# Substitutions in a minibinder against CD94

The target is the C-type lectin domain of natural killer cells antigen CD94 from Macaca mulatta.

Target sequence: YRCNCYFISSEEKTWNESRHFCASQKSSLLQLQNRDELDFMSSSQHFYWIGLSYSEEHTAWLWENGSALSQYLFPSFETFKPKNCIAYNSKGNALDESCETKNRYICK

Starting binder sequence: SMLAELRRLRKRLGKEGKFTMGYNPEKGVLVFEPISATEEQEKEIAAFFQLLVELEEKSPEDLEEFFEEYEEEQQ

In silico complex, binder last:
Amino acid sequence: YRCNCYFISSEEKTWNESRHFCASQKSSLLQLQNRDELDFMSSSQHFYWIGLSYSEEHTAWLWENGSALSQYLFPSFETFKPKNCIAYNSKGNALDESCETKNRYICK
Amino acid sequence: SMLAELRRLRKRLGKEGKFTMGYNPEKGVLVFEPISATEEQEKEIAAFFQLLVELEEKSPEDLEEFFEEYEEEQQ
């Protein structure tokens, strides 16, 4: 049984720091199932690190559970730089940014 | 009891908006958002969040009762 339990940070961390924090809480960076998943946060304008990164081995963007990014989830995903990490907001916008940038993050 | 421990930690963590949280028992969705925190405060808040998660997994009804009390306190 897995809780649909979201930890929404106010502290900013690099992508790797965020990933390690989520793991310490027996969770992971958010693996987004659809753009509607964060509708309950409709008032937030912040971008949050999510658990999407580029795999050179698979030549694809992968969620932390190993599943591939759906081509329909983020319309502009081909503009994402493989060296960057992905941040997401409740309005459904995704941005690629340097993984060393400090951002808020979501664990699930 | 986990519910009693949760009530004690909630009181210790504060009277002034250090976080917002919500629970939808029908969807089984728990949301926790610290408003502002130092690194040390985040450790304590994370422990509180873990207890919320454990209670939801073991007794959603008790967590629902906890949130009813919490929401009444916010009025």

Nothing here is measured in an assay: every structure and every effect on binding is a model's prediction.

## E33L

What happens when leucine replaces the glutamate at position 33, in the binder's second strand?

E33L is predicted to be strongly deleterious, so the starting design remains the parent, the best design so far. Binder E33 rests against target I8 and forms a salt bridge with target R104, whereas the variant cannot be placed with confidence. Leucine offers neither charge nor side-chain hydrogen bonds, which suggests that this site needs a polar group.

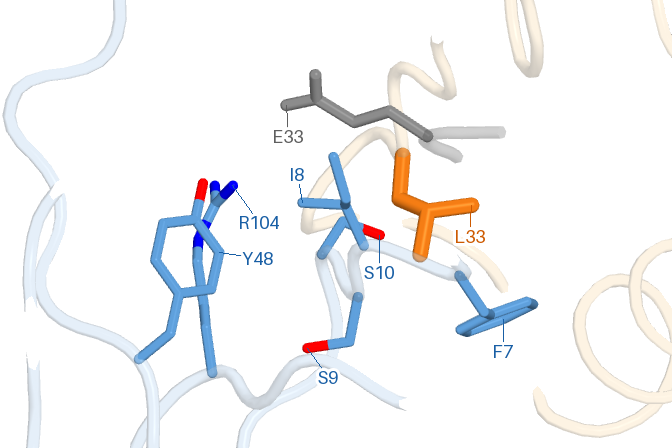
E33L laid onto the parent's pose, with the old side chain gray, the new one orange and target residues, including I8 and R104, blue. In every panel, a dashed line is a polar contact in that particular model; a bond that most other predictions lack is treated as absent in the text.

## E56D

How does a shorter acid fare at position 56, in the binder's second helix?

E56D ranks worse and is set aside. The parent's glutamate only grazes target C3, and with aspartate the model finds no reliable pose. The charge is unchanged, and so faint a contact does not explain the decline.

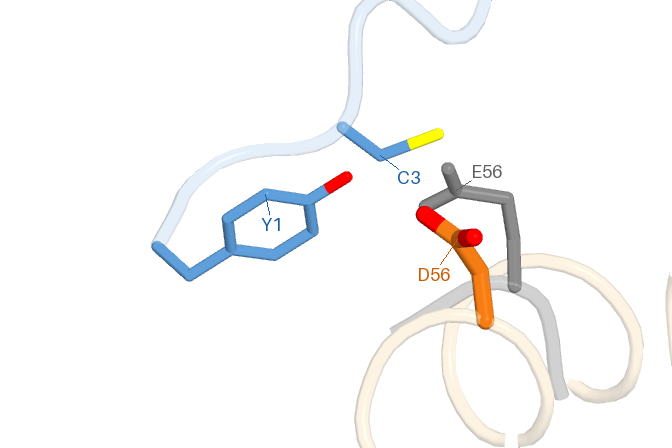
E56D laid onto the parent's pose, beside target Y1 and C3.

## L30I

What does exchanging leucine for its isomer do at binder position 30?

Predicted affinity falls sharply with L30I, and leucine stays. Binder L30, in the second strand, makes backbone hydrogen bonds with target N4 and Y6 while leaning on target C5. The variant has no dependable pose. Isoleucine branches closer to the backbone, and that shape may fit poorly where the two chains pair.

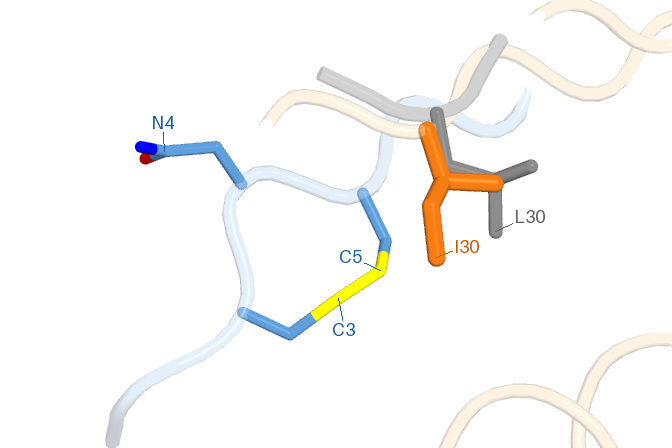
L30I with target C3, N4 and C5.

## E42K

What follows from reversing the charge at position 42, in the binder's second helix?

E42K is far less likely to bind, by the model, and is dropped. Binder E42 lies against target E11 and hydrogen-bonds to its backbone, despite their like charges. Lysine might seem the natural partner for an acid, yet the variant's placement is uncertain. The ability to accept a hydrogen bond, which lysine's side chain lacks, may outweigh the repulsion.

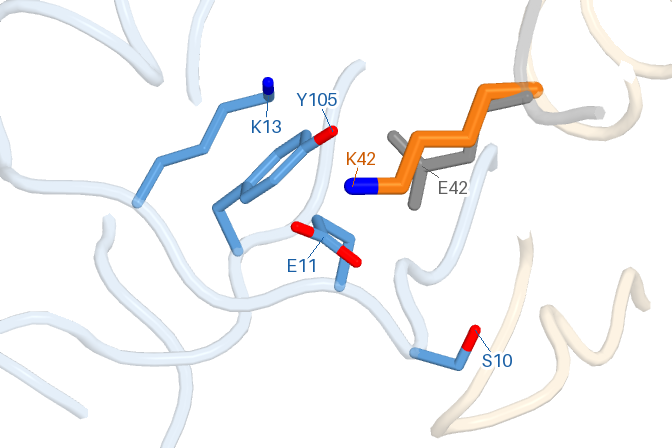
E42K laid onto the parent's pose, near target S10, E11 and K13.

## V31W

How does the design respond to tryptophan at position 31 of its second strand?

V31W is predicted to improve binding greatly, and the variant becomes the parent. Valine and tryptophan both touch target I8 and F40, so the partners are the same. The broad aromatic ring probably covers this hydrophobic patch more fully than a small valine can.

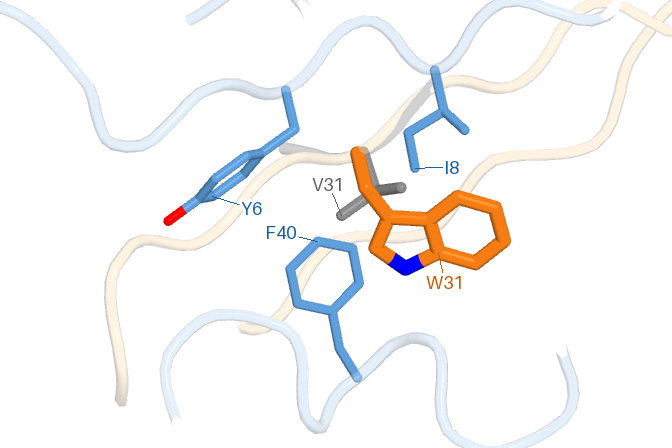
V31W with target Y6, I8 and F40.

## P34V

What changes when valine replaces proline at position 34 of the same binder strand?

P34V ranks better and is carried forward. Proline contacts target F7 and makes a backbone hydrogen bond to target S10. Valine lies against target F7, S9 and S10 and pairs its backbone with that of target I8. It supplies the amide hydrogen that proline lacks, which plausibly extends the strand pairing.

Elsewhere, binder E33 trades its salt bridge with target R104 for hydrogen bonds to target S42. Binder W31 loses contact with target I8, and binder E39 comes near the like-charged target E11.

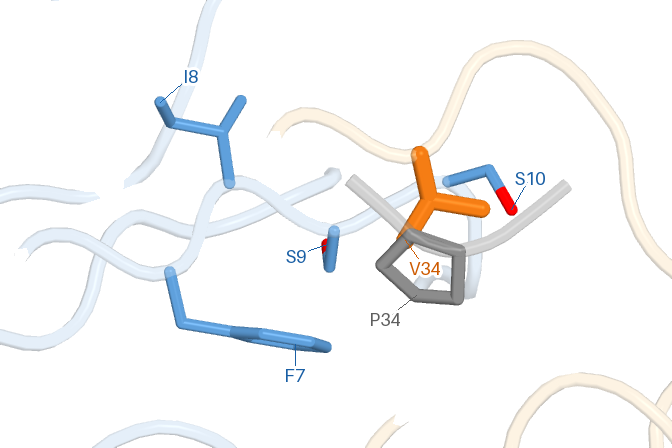
P34V with target F7, I8, S9 and S10.

## A37L

What is the effect of a larger hydrophobic residue at position 37, in a binder loop?

A37L is predicted to impair binding severely, so the parent stands. Alanine just brushes target S10, and leucine finds no lasting partner. Binder V34 gains a backbone hydrogen bond with target S10 but loses its contact with target S9, while binder I45 meets target F7. Binder E42 also loses its hydrogen bond to the backbone of target S10. The extra bulk may unsettle neighbouring contacts while adding none of its own.

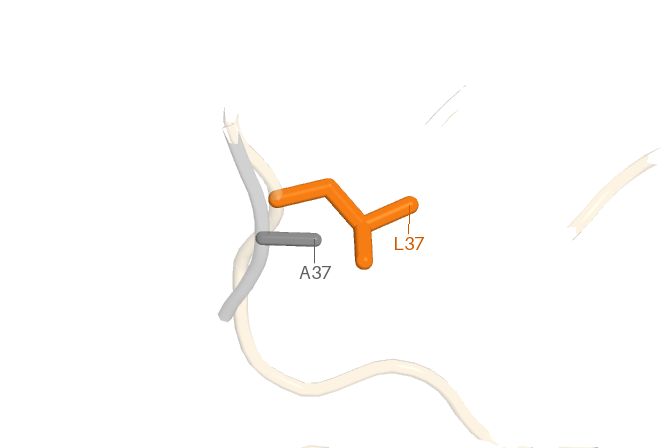
A37L with the parent laid onto the new pose and no target residue near enough to draw.

## E42S

How does a small, uncharged serine compare with glutamate at binder position 42?

With E42S, predicted affinity falls, and glutamate is retained. In this parent, binder E42 hydrogen-bonds to the backbone of target S10 and E11 and to the S10 side chain. Serine hardly reaches target E11. As with lysine, relieving the repulsion apparently does not repay the loss of glutamate's hydrogen bonds.

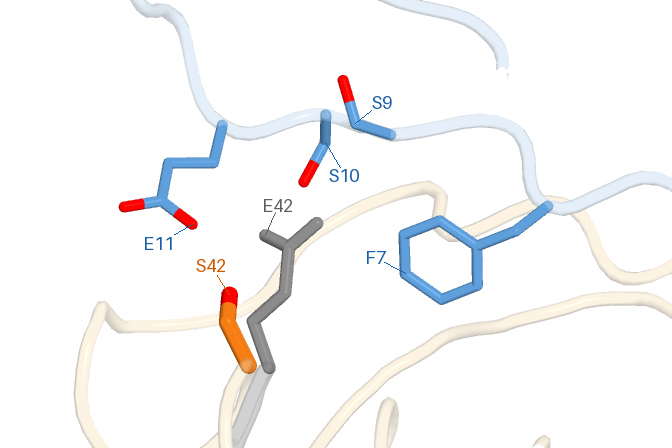
E42S with target F7, S9, S10 and E11.

## F32L

What comes of replacing phenylalanine with leucine at position 32, in the binder's second strand?

F32L is predicted to be beneficial and joins V31W+P34V in the parent. Both residues make backbone hydrogen bonds with target Y6 and I8 and sit against target F7. The one added contact is between binder V29 and target F40. A smaller side chain may let the strand settle more closely, though the contacts at position 32 itself show no difference.

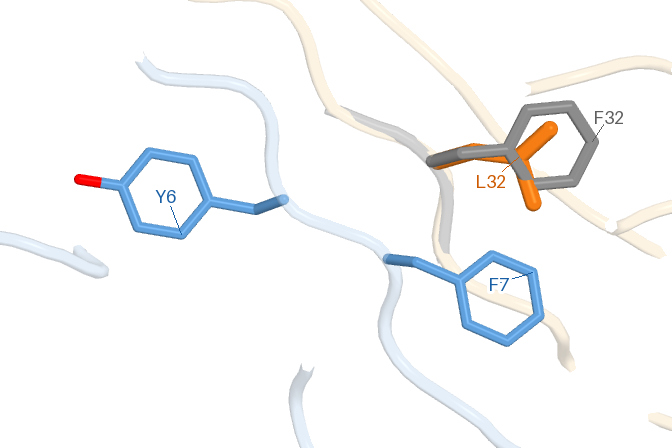
F32L with target Y6 and F7.

## Q50N

Does the length of the amide side chain matter at position 50, in the binder's second helix?

Q50N is predicted to be neutral, and the parent is unchanged. Glutamine rests against target Q25, while the shorter asparagine hydrogen-bonds to it. One modest interaction seems to stand in for the other.

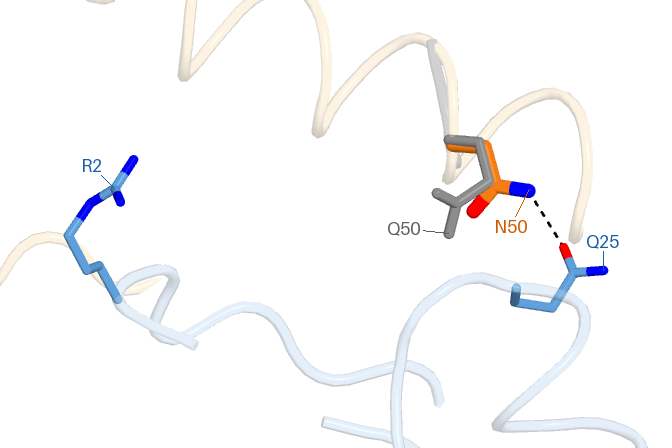
Q50N with target R2 and Q25.

## S36H

What does histidine do in place of serine 36, at the end of the binder's second strand?

S36H ranks about level with the parent and is not adopted. Either residue only skims target S10, so the added ring appears to find nothing more to engage.

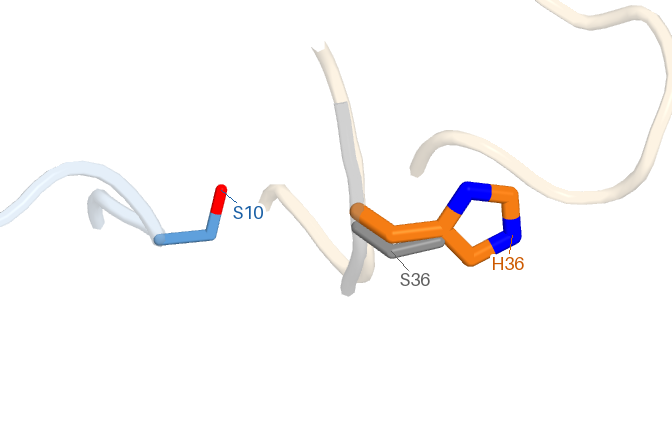
S36H beside target S10.

## W31F

How does phenylalanine compare with tryptophan at binder position 31?

Predicted affinity holds about steady with W31F, and tryptophan stays. Both rings lie against target F40, and in the variant binder E56 also settles against target C3. A single aromatic ring seems to be enough for this patch.

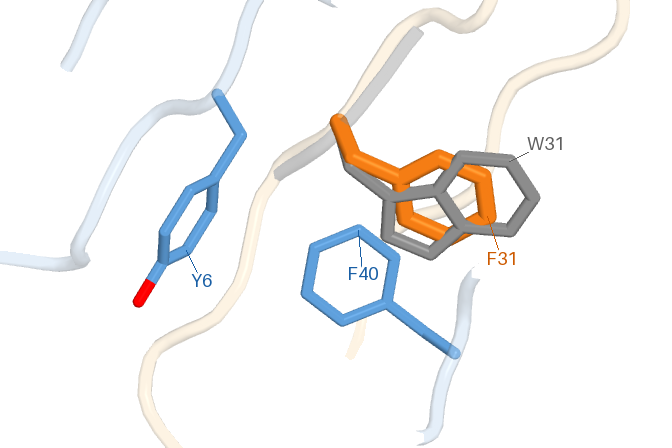
W31F with target Y6 and F40.

## W31I

And what if binder position 31 carries isoleucine?

W31I is predicted to impair binding, so this step also leaves tryptophan in place. Isoleucine keeps the contact with target F40 and adds target Y6, while binder A46 and V53 reach target F21 and C3, respectively. Binder E33 loses its hydrogen bond to the backbone of target S42. Since valine and isoleucine both trail tryptophan while phenylalanine matches it, a flat aromatic face probably matters more than touching extra residues.

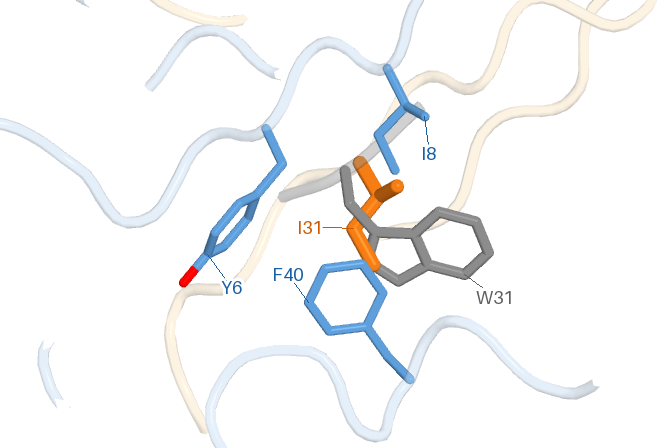
W31I with target Y6, I8 and F40.

## L30Y

What results from placing tyrosine at binder position 30?

By the model, L30Y is about as likely to bind as the parent, which is kept. Tyrosine preserves the backbone hydrogen bonds with target N4 and Y6 and the contact with target C5. Other binder residues gain packing against target Y6, F21 and C3 but lose their interactions with target S42 and Q25, changes that may cancel. That so large a residue fits suggests that isoleucine's difficulty lies in its branching.

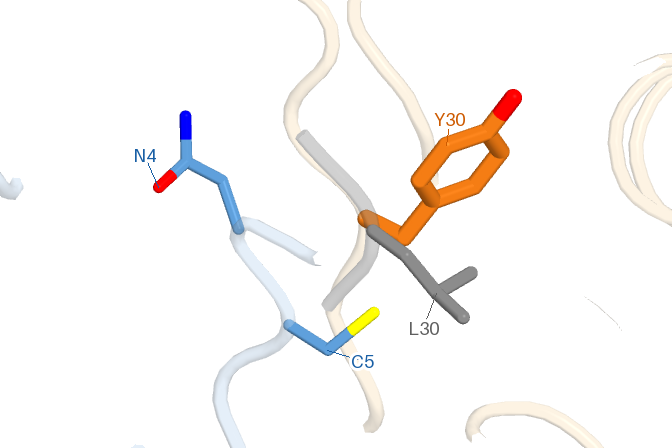
L30Y with target N4 and C5.

## I45Y

How does an aromatic ring fare at position 45, in the binder's second helix?

I45Y makes no clear difference to predicted binding and is not carried forward. Isoleucine and tyrosine alike make only glancing contact with target F7, consistent with a position at the margin of the interface.

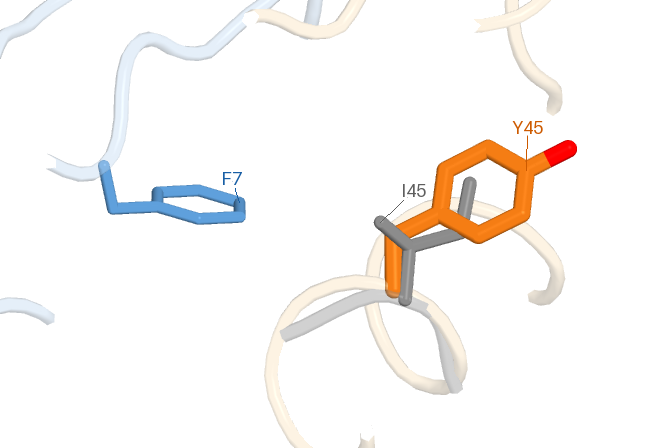
I45Y beside target F7.

## V29Q

What happens when polar glutamine replaces valine 29, in the binder's second strand?

V29Q is predicted to be neutral, and valine remains. Valine touches target Y6 and F40, whereas glutamine keeps only F40. Its methylene groups may provide enough nonpolar surface to serve here.

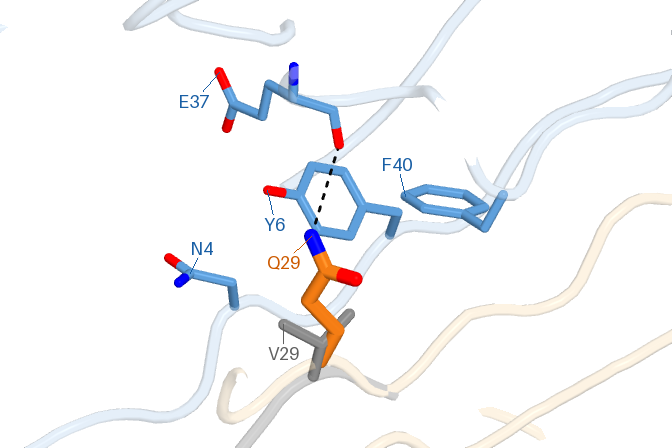
V29Q with target N4, Y6, E37 and F40.

## V31W+F32L+P34V

Which design ranks best overall?

The binder carrying V31W+F32L+P34V ranks far better than the start, and its interface is predicted with confidence.

Final binder sequence: SMLAELRRLRKRLGKEGKFTMGYNPEKGVLWLEVISATEEQEKEIAAFFQLLVELEEKSPEDLEEFFEEYEEEQQ

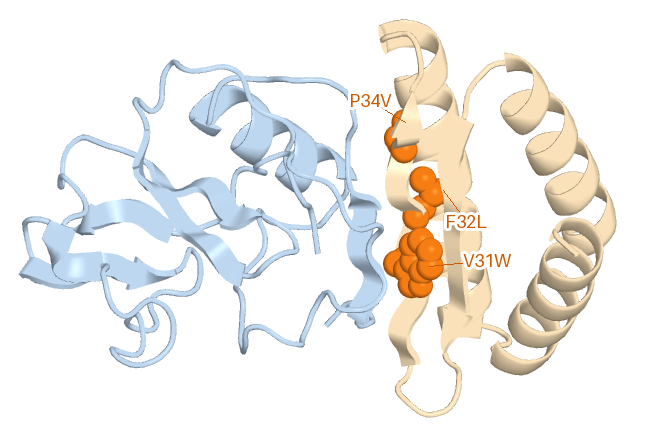
The whole final complex, with the target pale blue, the binder pale orange and the side chains of V31W+F32L+P34V as orange spheres.

What does CD94 want from a binder?

The predictions favor a strand that pairs its backbone with target N4, Y6 and I8 through binder positions 30, 32 and 34. Along that binder strand they prefer leucine or tyrosine at 30, an aromatic ring at 31 against target F40, leucine over phenylalanine at 32, glutamate at 33 for polar contacts, and valine over proline at 34.

In the binder's second helix, they favor glutamate at 42, which hydrogen-bonds to the target loop at S10 and E11. Binder A46, F49 and V53 cover target C5 to F7, and binder E57 forms a salt bridge with target R2, though no step tests these positions. Binder positions 29, 36, 45 and 50 each tolerate the one alternative tried.

The predictions argue against isoleucine at binder position 30, valine or isoleucine at 31, leucine at 33 or 37, and aspartate at 56. They also disfavor lysine or serine at binder position 42, even though its glutamate sits near a like charge.